Researcher: The target is the crossover junction endodeoxyribonuclease RusA from Aquificota: MRRREDIVLFLSTLPVPKSNRYIRRKNGQVFKPARVLHWESRALWEIRNQFDGDGFKKPVSVEVYFFLPDRRKRDIDNMLKTLWDILEKANVIANDNLIFATKTVKVPKSGTSGTVIVIKPFRNPKRVIEEYRLHLEEFKKELST

The starting antibody Fv, numbered sequentially along each chain, is: VH: EVQLLESGGGLVQPGGSLRLSCAASGFTSSNGLMSWVRQAPGKGLEWVSAITYRGGNKYYADSVKGRFTISRDNSKNTLYLQMNSLRAEDTAVYYCAKGLTTSAYWGQGTLVTVSS VL: DIQMTQSPSSLSASVGDRVTITCRASQSEPGALNWYQQKPGKAPKLLIYAIMLLSSGVPSRFSGSGSGTDFTLTISSLQPEDFATYYCQQFDAQNPNTFGQGTKVEIK

Modelled complex:
């Protein structure tokens, strides 16, 4: 039986938050600032140095670890949106709708900046469904008593 | 059922050449890097070389640049290390490892001895 | 090349002891530091990747931590099978691997 390997990637920086990726001009035009374009180009280059194989085309679980270099406030969801876009653009996953499960951690006070991404085949959907069914049945039972 | 099996080690004179092979089985072809790591008798681990899945990038330790060439044949699931201009300090057990950042799978190693 | 310095180079401990091994990078690195266990005559085994993530099948008594240039491997309660040599390894995208010199953990 052949096993699809996990993909583990390192990026040297944190993704630019989704809210900062575009600028609206007075004439209504929307564009990406040069800083965003440079980050995207660097991230794609870093991924290419680590991975040139076939990306995932089936459901995946993704773990993400954001190593924070300082105490500035950063929202996980804003960074994840940018990260999902880059993984898709780099063909690590065919589409971000394939991400069926995720675990995300901000690692505080790391003294370094970086992003670790672990992508695995999504497994055990039957077991996950049964666990939710059991939880839901117990919850309904308590409500009716 | 994941296996890596090195071969091609042996005794060689200084200035000689050897080609190491690593046969891989039980993997799909989805992860990028395979690596060579060596260990001299009684010493620690030393990274030697790495190659991405399609060979778009090849990496070498400074101690082996210009003398060693990494390659792979994905139709055979086999990794190679061509070692030329061998020196006494190249004497080591050579391990094949798979995974860029985790080296999660290792072979048993093959001994290369460079001696007169 | 980035230098990785482990300390101590060896230690003696008893079953049940808490053991801490440190690894210091010559410069600050993002989160690509791994730990390996090697027993005599065997290939290395990955214990921890990305500073703190346990490899599959590794007991929870192993843990990793660190920040900046200083990283630790901790064994919370040493078991007989844990007597081995331990290596840290730092990943750099330009030079994928640099190993520490190793730490031998011996029976007291």
């Amino acid at each position: 039986m052949r096993r699809r390997e996990d993909i583990v990637l390192f990026l040297s920086t944190l993704p630019v938050p989704k809210s900062n990726r575009y600028i609206r001009r007075k004439n209504g035009q929307v564009f990406k600032p040069a800083r965003v374009l440079h980050w995207e180009s660097r991230a794609l280059w870093e991924i290419r140095n680590q991975f040139d194989g076939d990306g995932f085309k089936k459901p995946v679980s993704v773990e993400v670890y954001f190593f924070l270099p300082d105490r500035r406030k950063r929202d996980i969801d804003n960074m994840l949106k940018t990260l999902w876009d880059i993984l898709e653009k780099a063909n690590v996953i065919a589409n971000d709708n394939l991400i069926f499960a995720t675990k995300t951690v901000k690692v505080p006070k790391s003294g370094t900046s970086g992003t670790v991404i672990v992508i695995k085949p999504f497994r055990n959907p039957k077991r996950v469904i049964e666990e939710y069914r059991l939880h839901l049945e117990e919850f309904k039972k308590e409500l009716s008593t | 059922e994941v296996q890596l099996l090195e071969s091609g080690g042996g005794l060689v004179q200084p200035g000689g050449s050897l080609r190491l092979s690593c046969a891989a089985s039980g993997f799909t072809s989805s992860n990028g890097l395979m690596s060579w790591v060596r260990q001299a008798p009684g010493k620690g681990l030393e990274w030697v070389s790495a190659i991405t899945y399609r060979g778009g990038n090849k990496y070498y330790a400074d101690s082996v640049k210009g003398r060693f060439t990494i390659s792979r044949d994905n139709s055979k699931n086999t990794l190679y290390l061509q070692m030329n201009s061998l020196r006494a300090e190249d004497t080591a057990v050579y391990y094949c490892a798979k995974g860029l950042t985790t080296s999660a799978y290792w072979g048993q190693g093959t001994l290369v001895t460079v001696s007169s | 090349d980035i230098q990785m310095t482990q300390s101590p180079s060896s230690l003696s401990a008893s079953v049940g002891d808490r053991v801490t091994i440190t690894c210091r990078a010559s410069q600050s690195e993002p989160g690509a530091l791994n730990w390996y266990q090697q027993k005599p005559g065997k290939a290395p085994k990955l214990l921890i990747y990305a500073i703190m993530l346990l490899s599959s099948g590794v007991p929870s008594r192993f843990s990793g931590s660190g920040s900046g240039t200083d990283f630790t491997l901790t064994i919370s309660s040493l078991q007989p099978e844990d007597f081995a040599t331990y290596y840290c390894q730092q990943f750099d995208a330009q030079n994928p691997n640099t190993f520490g010199q190793g730490t031998k953990v011996e029976i007291k």

Modeller: All structures and outcomes here come from computational predictions of the binding interface, not from measurements.

Researcher: Is heavy-chain N31Y with light-chain N95M an improvement or a regression over the start?

Modeller: A large predicted improvement, giving a new incumbent. In CDR-H1, N31 contacts target E5, whereas the larger tyrosine lies against target R4, F51, G53 and D54, hydrogen-bonding to D54. Light-chain M95 only grazes target N49. The tyrosine looks more important, but the pose shifts and neither mutation is isolated.

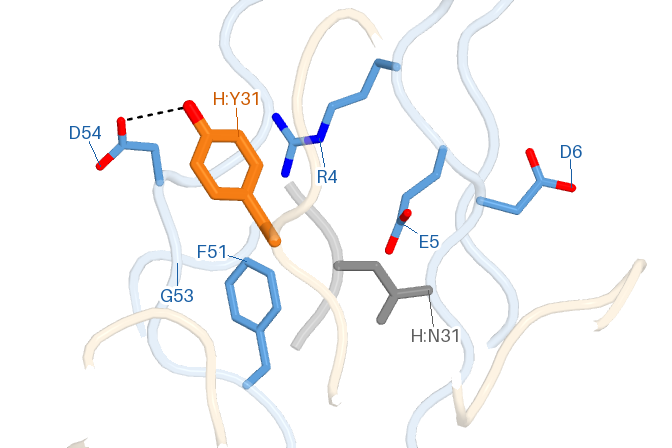
Heavy-chain N31Y, with the old side chain gray, the new one orange, and target residues including R4, F51 and D54 blue. Only one of the repeated predictions is pictured each time, with dashes for its possible hydrogen bonds; the discussion ignores those that don't recur across predictions.

Researcher: Do heavy-chain Y31K, L33V and T102I improve complementarity?

Modeller: No, predicted binding worsens greatly, so the incumbent stays. They replace the tyrosine, a leucine against target Q50 and a threonine hydrogen-bonded to target D6. The variant cannot be placed reliably, leaving the cause unresolved.

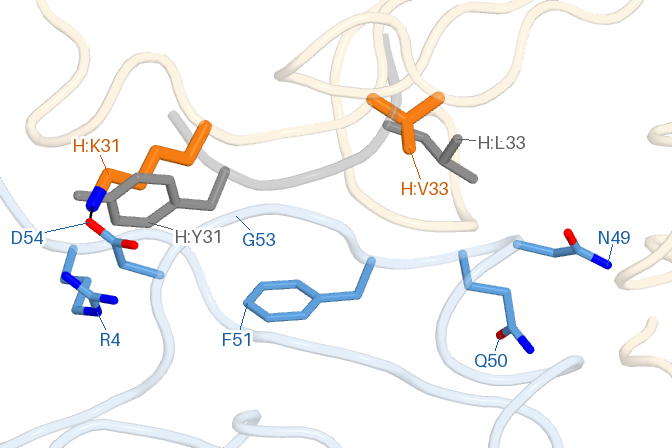
Heavy-chain Y31K and L33V, with target R4, Q50, F51 and D54.

Researcher: Does heavy-chain T52N with light-chain A93P make a weaker binder?

Modeller: Yes, much weaker in the prediction. Heavy-chain N52 still hydrogen-bonds to target D52, but the proline only brushes target E46 and Q50, where alanine packs. The pose shifts, and CDR-H2 loses hydrogen bonds from G56, N57 and Y59.

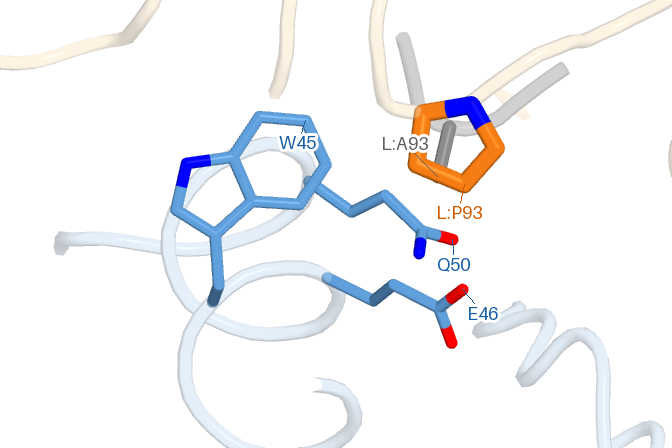
Light-chain A93P, with target W45, E46 and Q50.

Researcher: Are heavy-chain L33V and L100A with light-chain A93F a gain or a loss?

Modeller: A predicted gain, and all are carried forward. In CDR-L3, phenylalanine keeps alanine's contacts with target E46 and Q50 and reaches F10, L11, S12 and W45. Heavy-chain V33 still meets target Q50, while L100A gives up packing and backbone hydrogen bonding with target V8. The added aromatic packing plausibly outweighs that and some lost CDR-H2 hydrogen bonds.

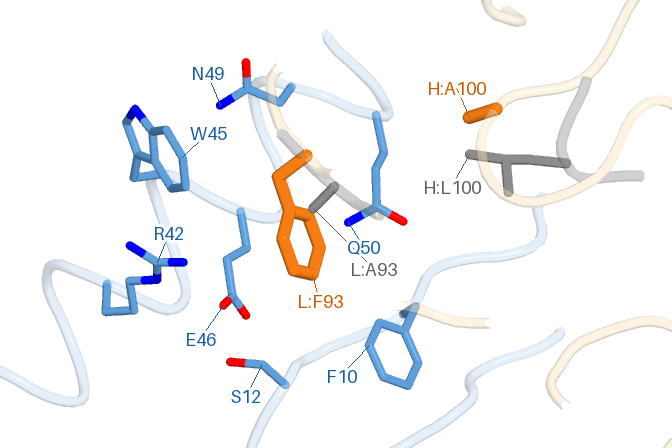
Light-chain A93F and heavy-chain L100A, with target F10, W45, E46 and Q50.

Researcher: Do heavy-chain Y31R and light-chain F93L improve the fit?

Modeller: No, modelled binding is far worse. The antibody adopts a different pose, with arginine salt-bridging to target D52 and leucine against target R48. These contacts apparently cannot replace the broad packing of the rings.

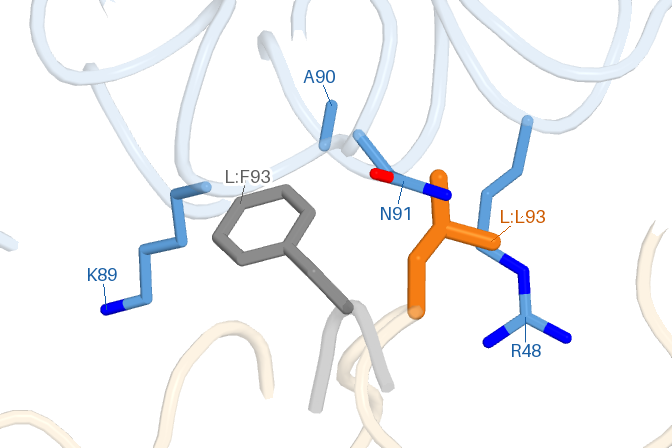
Light-chain F93L, with the old binder laid onto the new pose, beside target R48, K89, A90 and N91.

Researcher: Would heavy-chain G55R and light-chain F93I weaken binding?

Modeller: Yes, the predicted drop is large. In the incumbent, the glycine skims target D52, and the phenylalanine spans target F10 and W45. No dependable pose emerges for the variant, so contacts cannot tell us which mutation hurts.

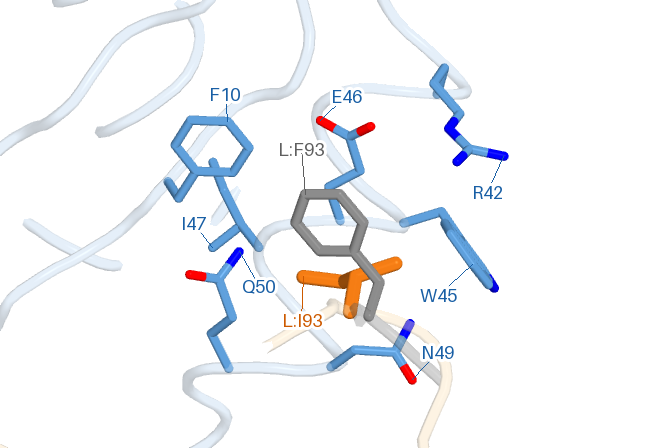
Light-chain F93I laid onto the incumbent's pose, with target F10, W45, E46 and Q50.

Researcher: Is heavy-chain T101V with light-chain I51F an improvement or a regression?

Modeller: A computed improvement, and this becomes the incumbent. In CDR-H3, valine replaces threonine's hydroxyl with a methyl, keeping target F10 and trading Q50 for V8. In CDR-L2, isoleucine hardly reaches target T112, while phenylalanine rests against F10, F67 and T112. Both mutations seem suited to this largely nonpolar patch, though their contributions are not separated.

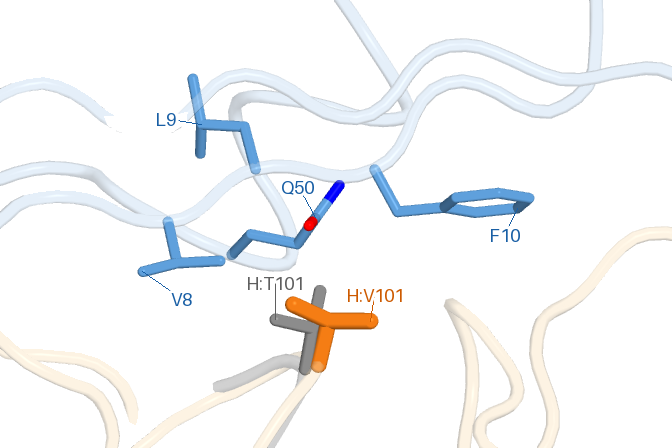
Heavy-chain T101V, with target V8, L9, F10 and Q50.

Researcher: Do heavy-chain T102S and light-chain F93P improve complementarity?

Modeller: No, predicted binding is about unchanged, and neither is kept. Heavy-chain position 102 has no stable contact either way. Proline retains target F10 and E46, loses S12, W45 and Q50, and hydrogen-bonds through its backbone to N49. That bond and new packing elsewhere may compensate, so an aromatic ring here is not indispensable.

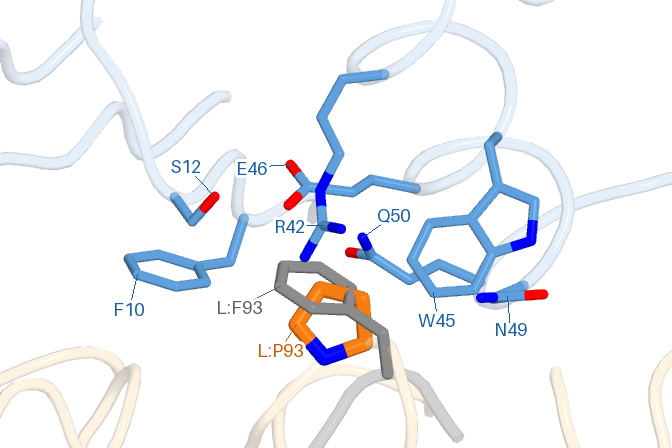
Light-chain F93P, with target F10, W45, E46 and N49.

Researcher: Is the binder weaker with heavy-chain T52N and light-chain G31S?

Modeller: Yes, it is predicted to be weaker. Asparagine preserves the hydrogen bond to target D52, and serine, like glycine, scarcely meets target F10. The cost may lie further away, where heavy-chain T28 and S29 lose hydrogen bonds to the backbone of target R3, R4 and E5.

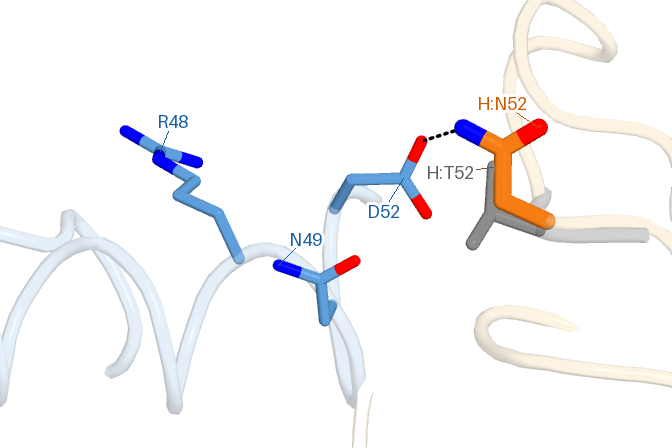
Heavy-chain T52N, with target R48, N49 and D52.

Researcher: Does heavy-chain G32Y with light-chain G31S come out ahead of the incumbent or behind?

Modeller: Far behind in predicted binding. Heavy-chain G32 hydrogen-bonds through its backbone to target E5, and a bulky ring may not fit that arrangement. This is tentative, because the variant has no trustworthy pose and the serine could contribute.

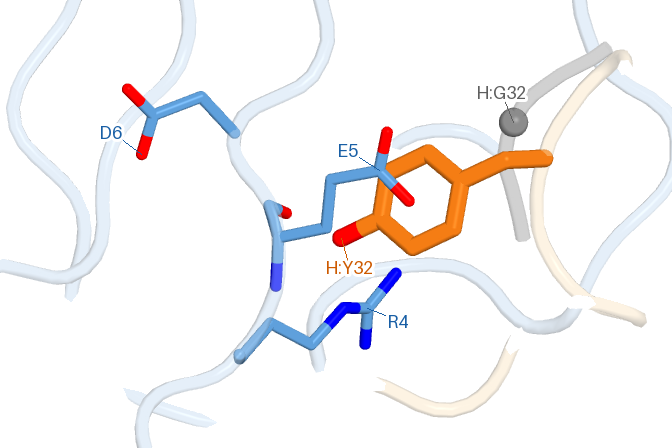
Heavy-chain G32Y laid onto the incumbent's pose, with target R4, E5 and D6.

Researcher: Do heavy-chain G32Y and A104D with light-chain M52F improve the interface?

Modeller: No, computed binding worsens sharply. Light-chain F52 keeps target F67 and adds V107, while heavy-chain position 104 remains without a steady partner. The tyrosine, however, meets target F51 instead of E5, and heavy-chain F27 and T28 lose contacts with target R2, R3 and E5, suggesting that CDR-H1 is dislodged.

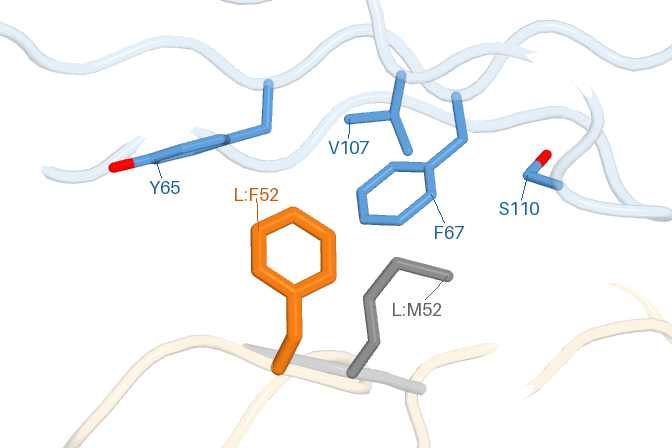
Light-chain M52F, with target Y65, F67 and V107.

Researcher: Do heavy-chain F27W and S29Y make it a weaker binder?

Modeller: Not weaker, just about equivalent in the prediction, so the incumbent stands. Tryptophan lies against target E5 as phenylalanine does. Tyrosine keeps serine's backbone hydrogen bond to target E5 and adds packing on R4, perhaps offset by heavy-chain T28 losing its bond to that arginine's backbone.

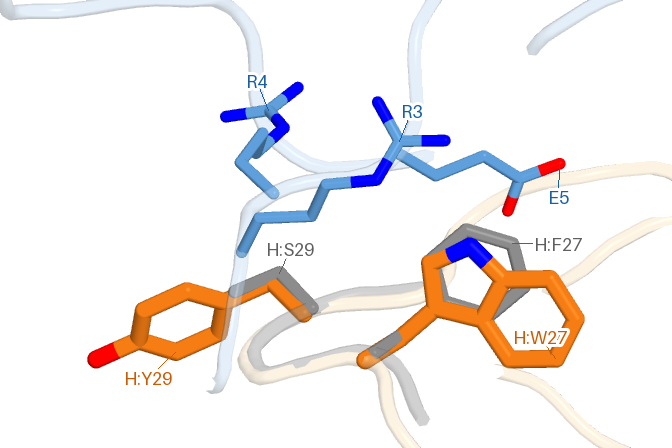
Heavy-chain F27W and S29Y, with target R3, R4 and E5.

Researcher: Is heavy-chain G32Y with light-chain M52F and F93P an advance or a setback?

Modeller: A predicted setback. Light-chain F52 adds target Y65, and P93 again exchanges some packing for a backbone hydrogen bond to target N49. The tyrosine loses glycine's bond to target E5, and heavy-chain T28 loses contacts with target R2 and R3. Since proline is tolerated in an earlier step, CDR-H1 is the likelier problem.

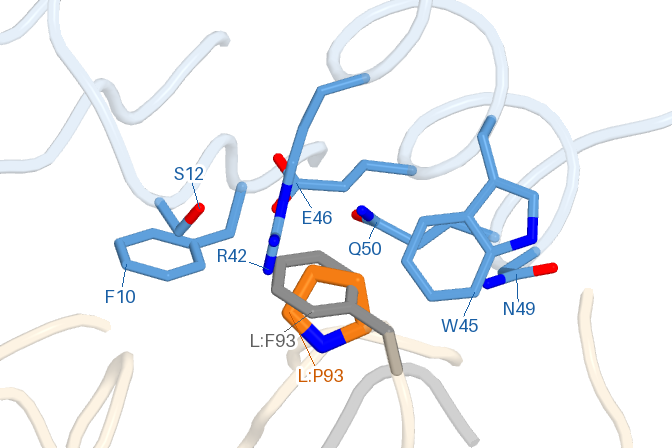
Light-chain F93P, with target F10, E46, N49 and Q50.

Researcher: Does heavy-chain G32Y with light-chain P96T give a better fit?

Modeller: No, expected binding falls steeply. Light-chain position 96 makes no lasting contact before or after. This time the tyrosine packs against target E5 and hydrogen-bonds to its backbone, yet heavy-chain F27 and T28 lose contacts with target E5 and R3. The ring seems to disturb its neighbours even when it finds a partner.

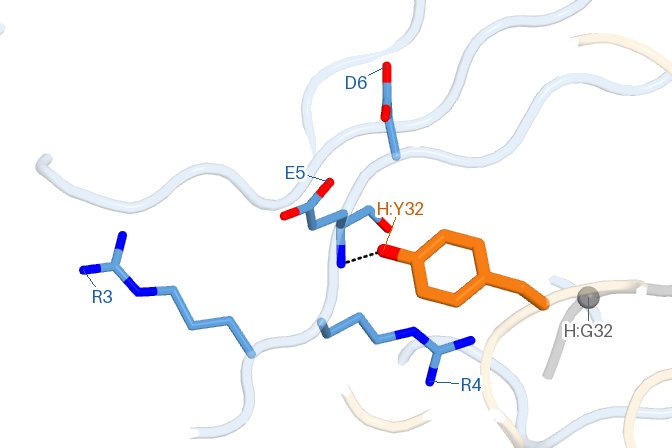
Heavy-chain G32Y, with target R3, R4, E5 and D6.

Researcher: Would heavy-chain G26E and light-chain G31L weaken the binder?

Modeller: Yes, greatly, according to the prediction. Leucine packs against target F10, which glycine only skims. Glutamate finds no stable partner, although the glycine it replaces borders target R2 and R3. Heavy-chain T28 also loses hydrogen bonds to target R3 and R4, which may outweigh the added packing.

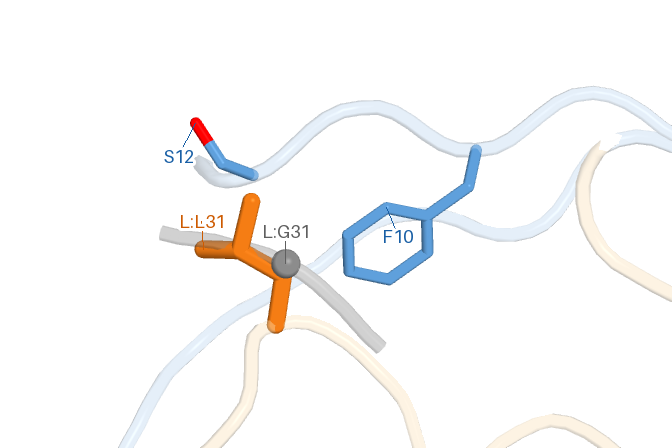
Light-chain G31L, with target F10 and S12.

Researcher: Is heavy-chain V33F with light-chain Y49G and F93L an improvement or a regression?

Modeller: A large modelled regression. Heavy-chain F33 adds target N49 to Q50, but light-chain L93 loses target F10, S12 and W45. The framework glycine forfeits tyrosine's faint contacts with target V8, V116 and V118, and CDR-H1 sheds hydrogen bonds to target R4 and E5. Any of these could matter.

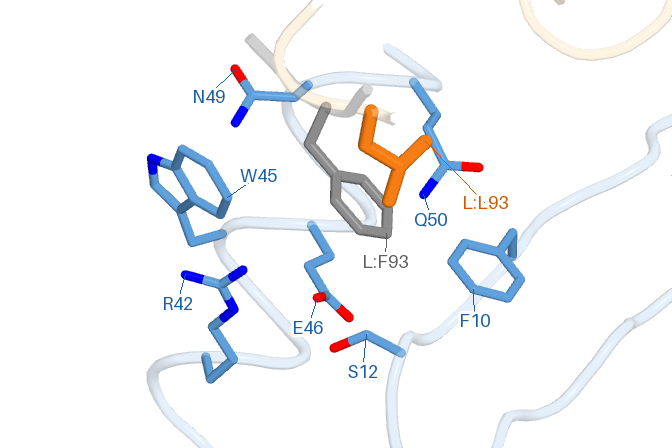
Light-chain F93L, with target F10, W45, E46 and Q50.

Researcher: Do heavy-chain V101W and light-chain Y49A improve complementarity?

Modeller: No, predicted binding worsens. Tryptophan keeps valine's contacts with target V8 and F10, adds L9 and V116, and hydrogen-bonds to the V8 backbone. Alanine loses only marginal contacts, so the contacts do not readily explain this result.

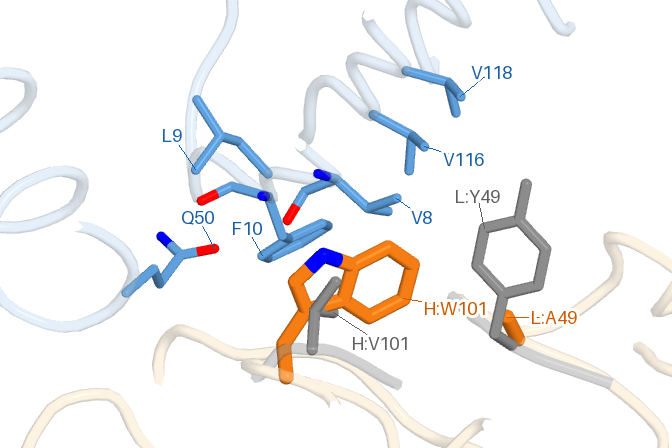
Heavy-chain V101W and light-chain Y49A, with target V8, L9, F10 and V116.

Researcher: Which design is best overall?

Modeller: The incumbent from the seventh step, carrying heavy-chain N31Y, L33V, L100A and T101V with light-chain I51F, A93F and N95M. Its interface is confidently modelled, and it is predicted to bind far better than the start: VH: EVQLLESGGGLVQPGGSLRLSCAASGFTSSYGVMSWVRQAPGKGLEWVSAITYRGGNKYYADSVKGRFTISRDNSKNTLYLQMNSLRAEDTAVYYCAKGAVTSAYWGQGTLVTVSS VL: DIQMTQSPSSLSASVGDRVTITCRASQSEPGALNWYQQKPGKAPKLLIYAFMLLSSGVPSRFSGSGSGTDFTLTISSLQPEDFATYYCQQFDFQMPNTFGQGTKVEIK

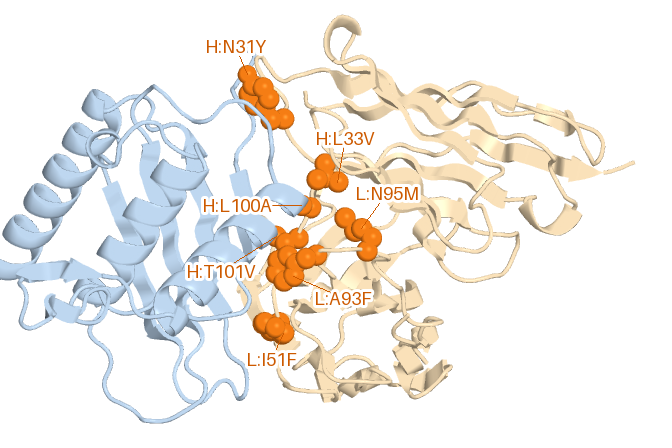
The final complex, with the target pale blue, the binder pale orange, and side chains that differ from the start as orange spheres.

Researcher: What does this target want from a binder?

Modeller: The predictions favor a CDR-H1 that hydrogen-bonds along target R3 to E5, with heavy-chain T28, a tyrosine at 31 reaching target F51 and D54, and glycine at 32. Polar partners serve the acidic residues: heavy-chain T52 bonds to target D52, while heavy-chain R54 and K98 form salt bridges with target D54 and E5, respectively.

Around target V8, F10 and F67, they favor nonpolar packing from heavy-chain V101 and light-chain F51. At light-chain 93, phenylalanine spans target F10 and W45, though proline can perform comparably.

They disfavor combinations that put tyrosine at heavy-chain 32, a basic residue at heavy-chain 31, asparagine at heavy-chain 52, or leucine or isoleucine at light-chain 93, as well as those that shrink light-chain Y49 or enlarge light-chain G31. Every step combines mutations, so these individual preferences are inferences. Extra local contacts repeatedly fail to raise predicted binding when CDR-H1 loses part of its hold.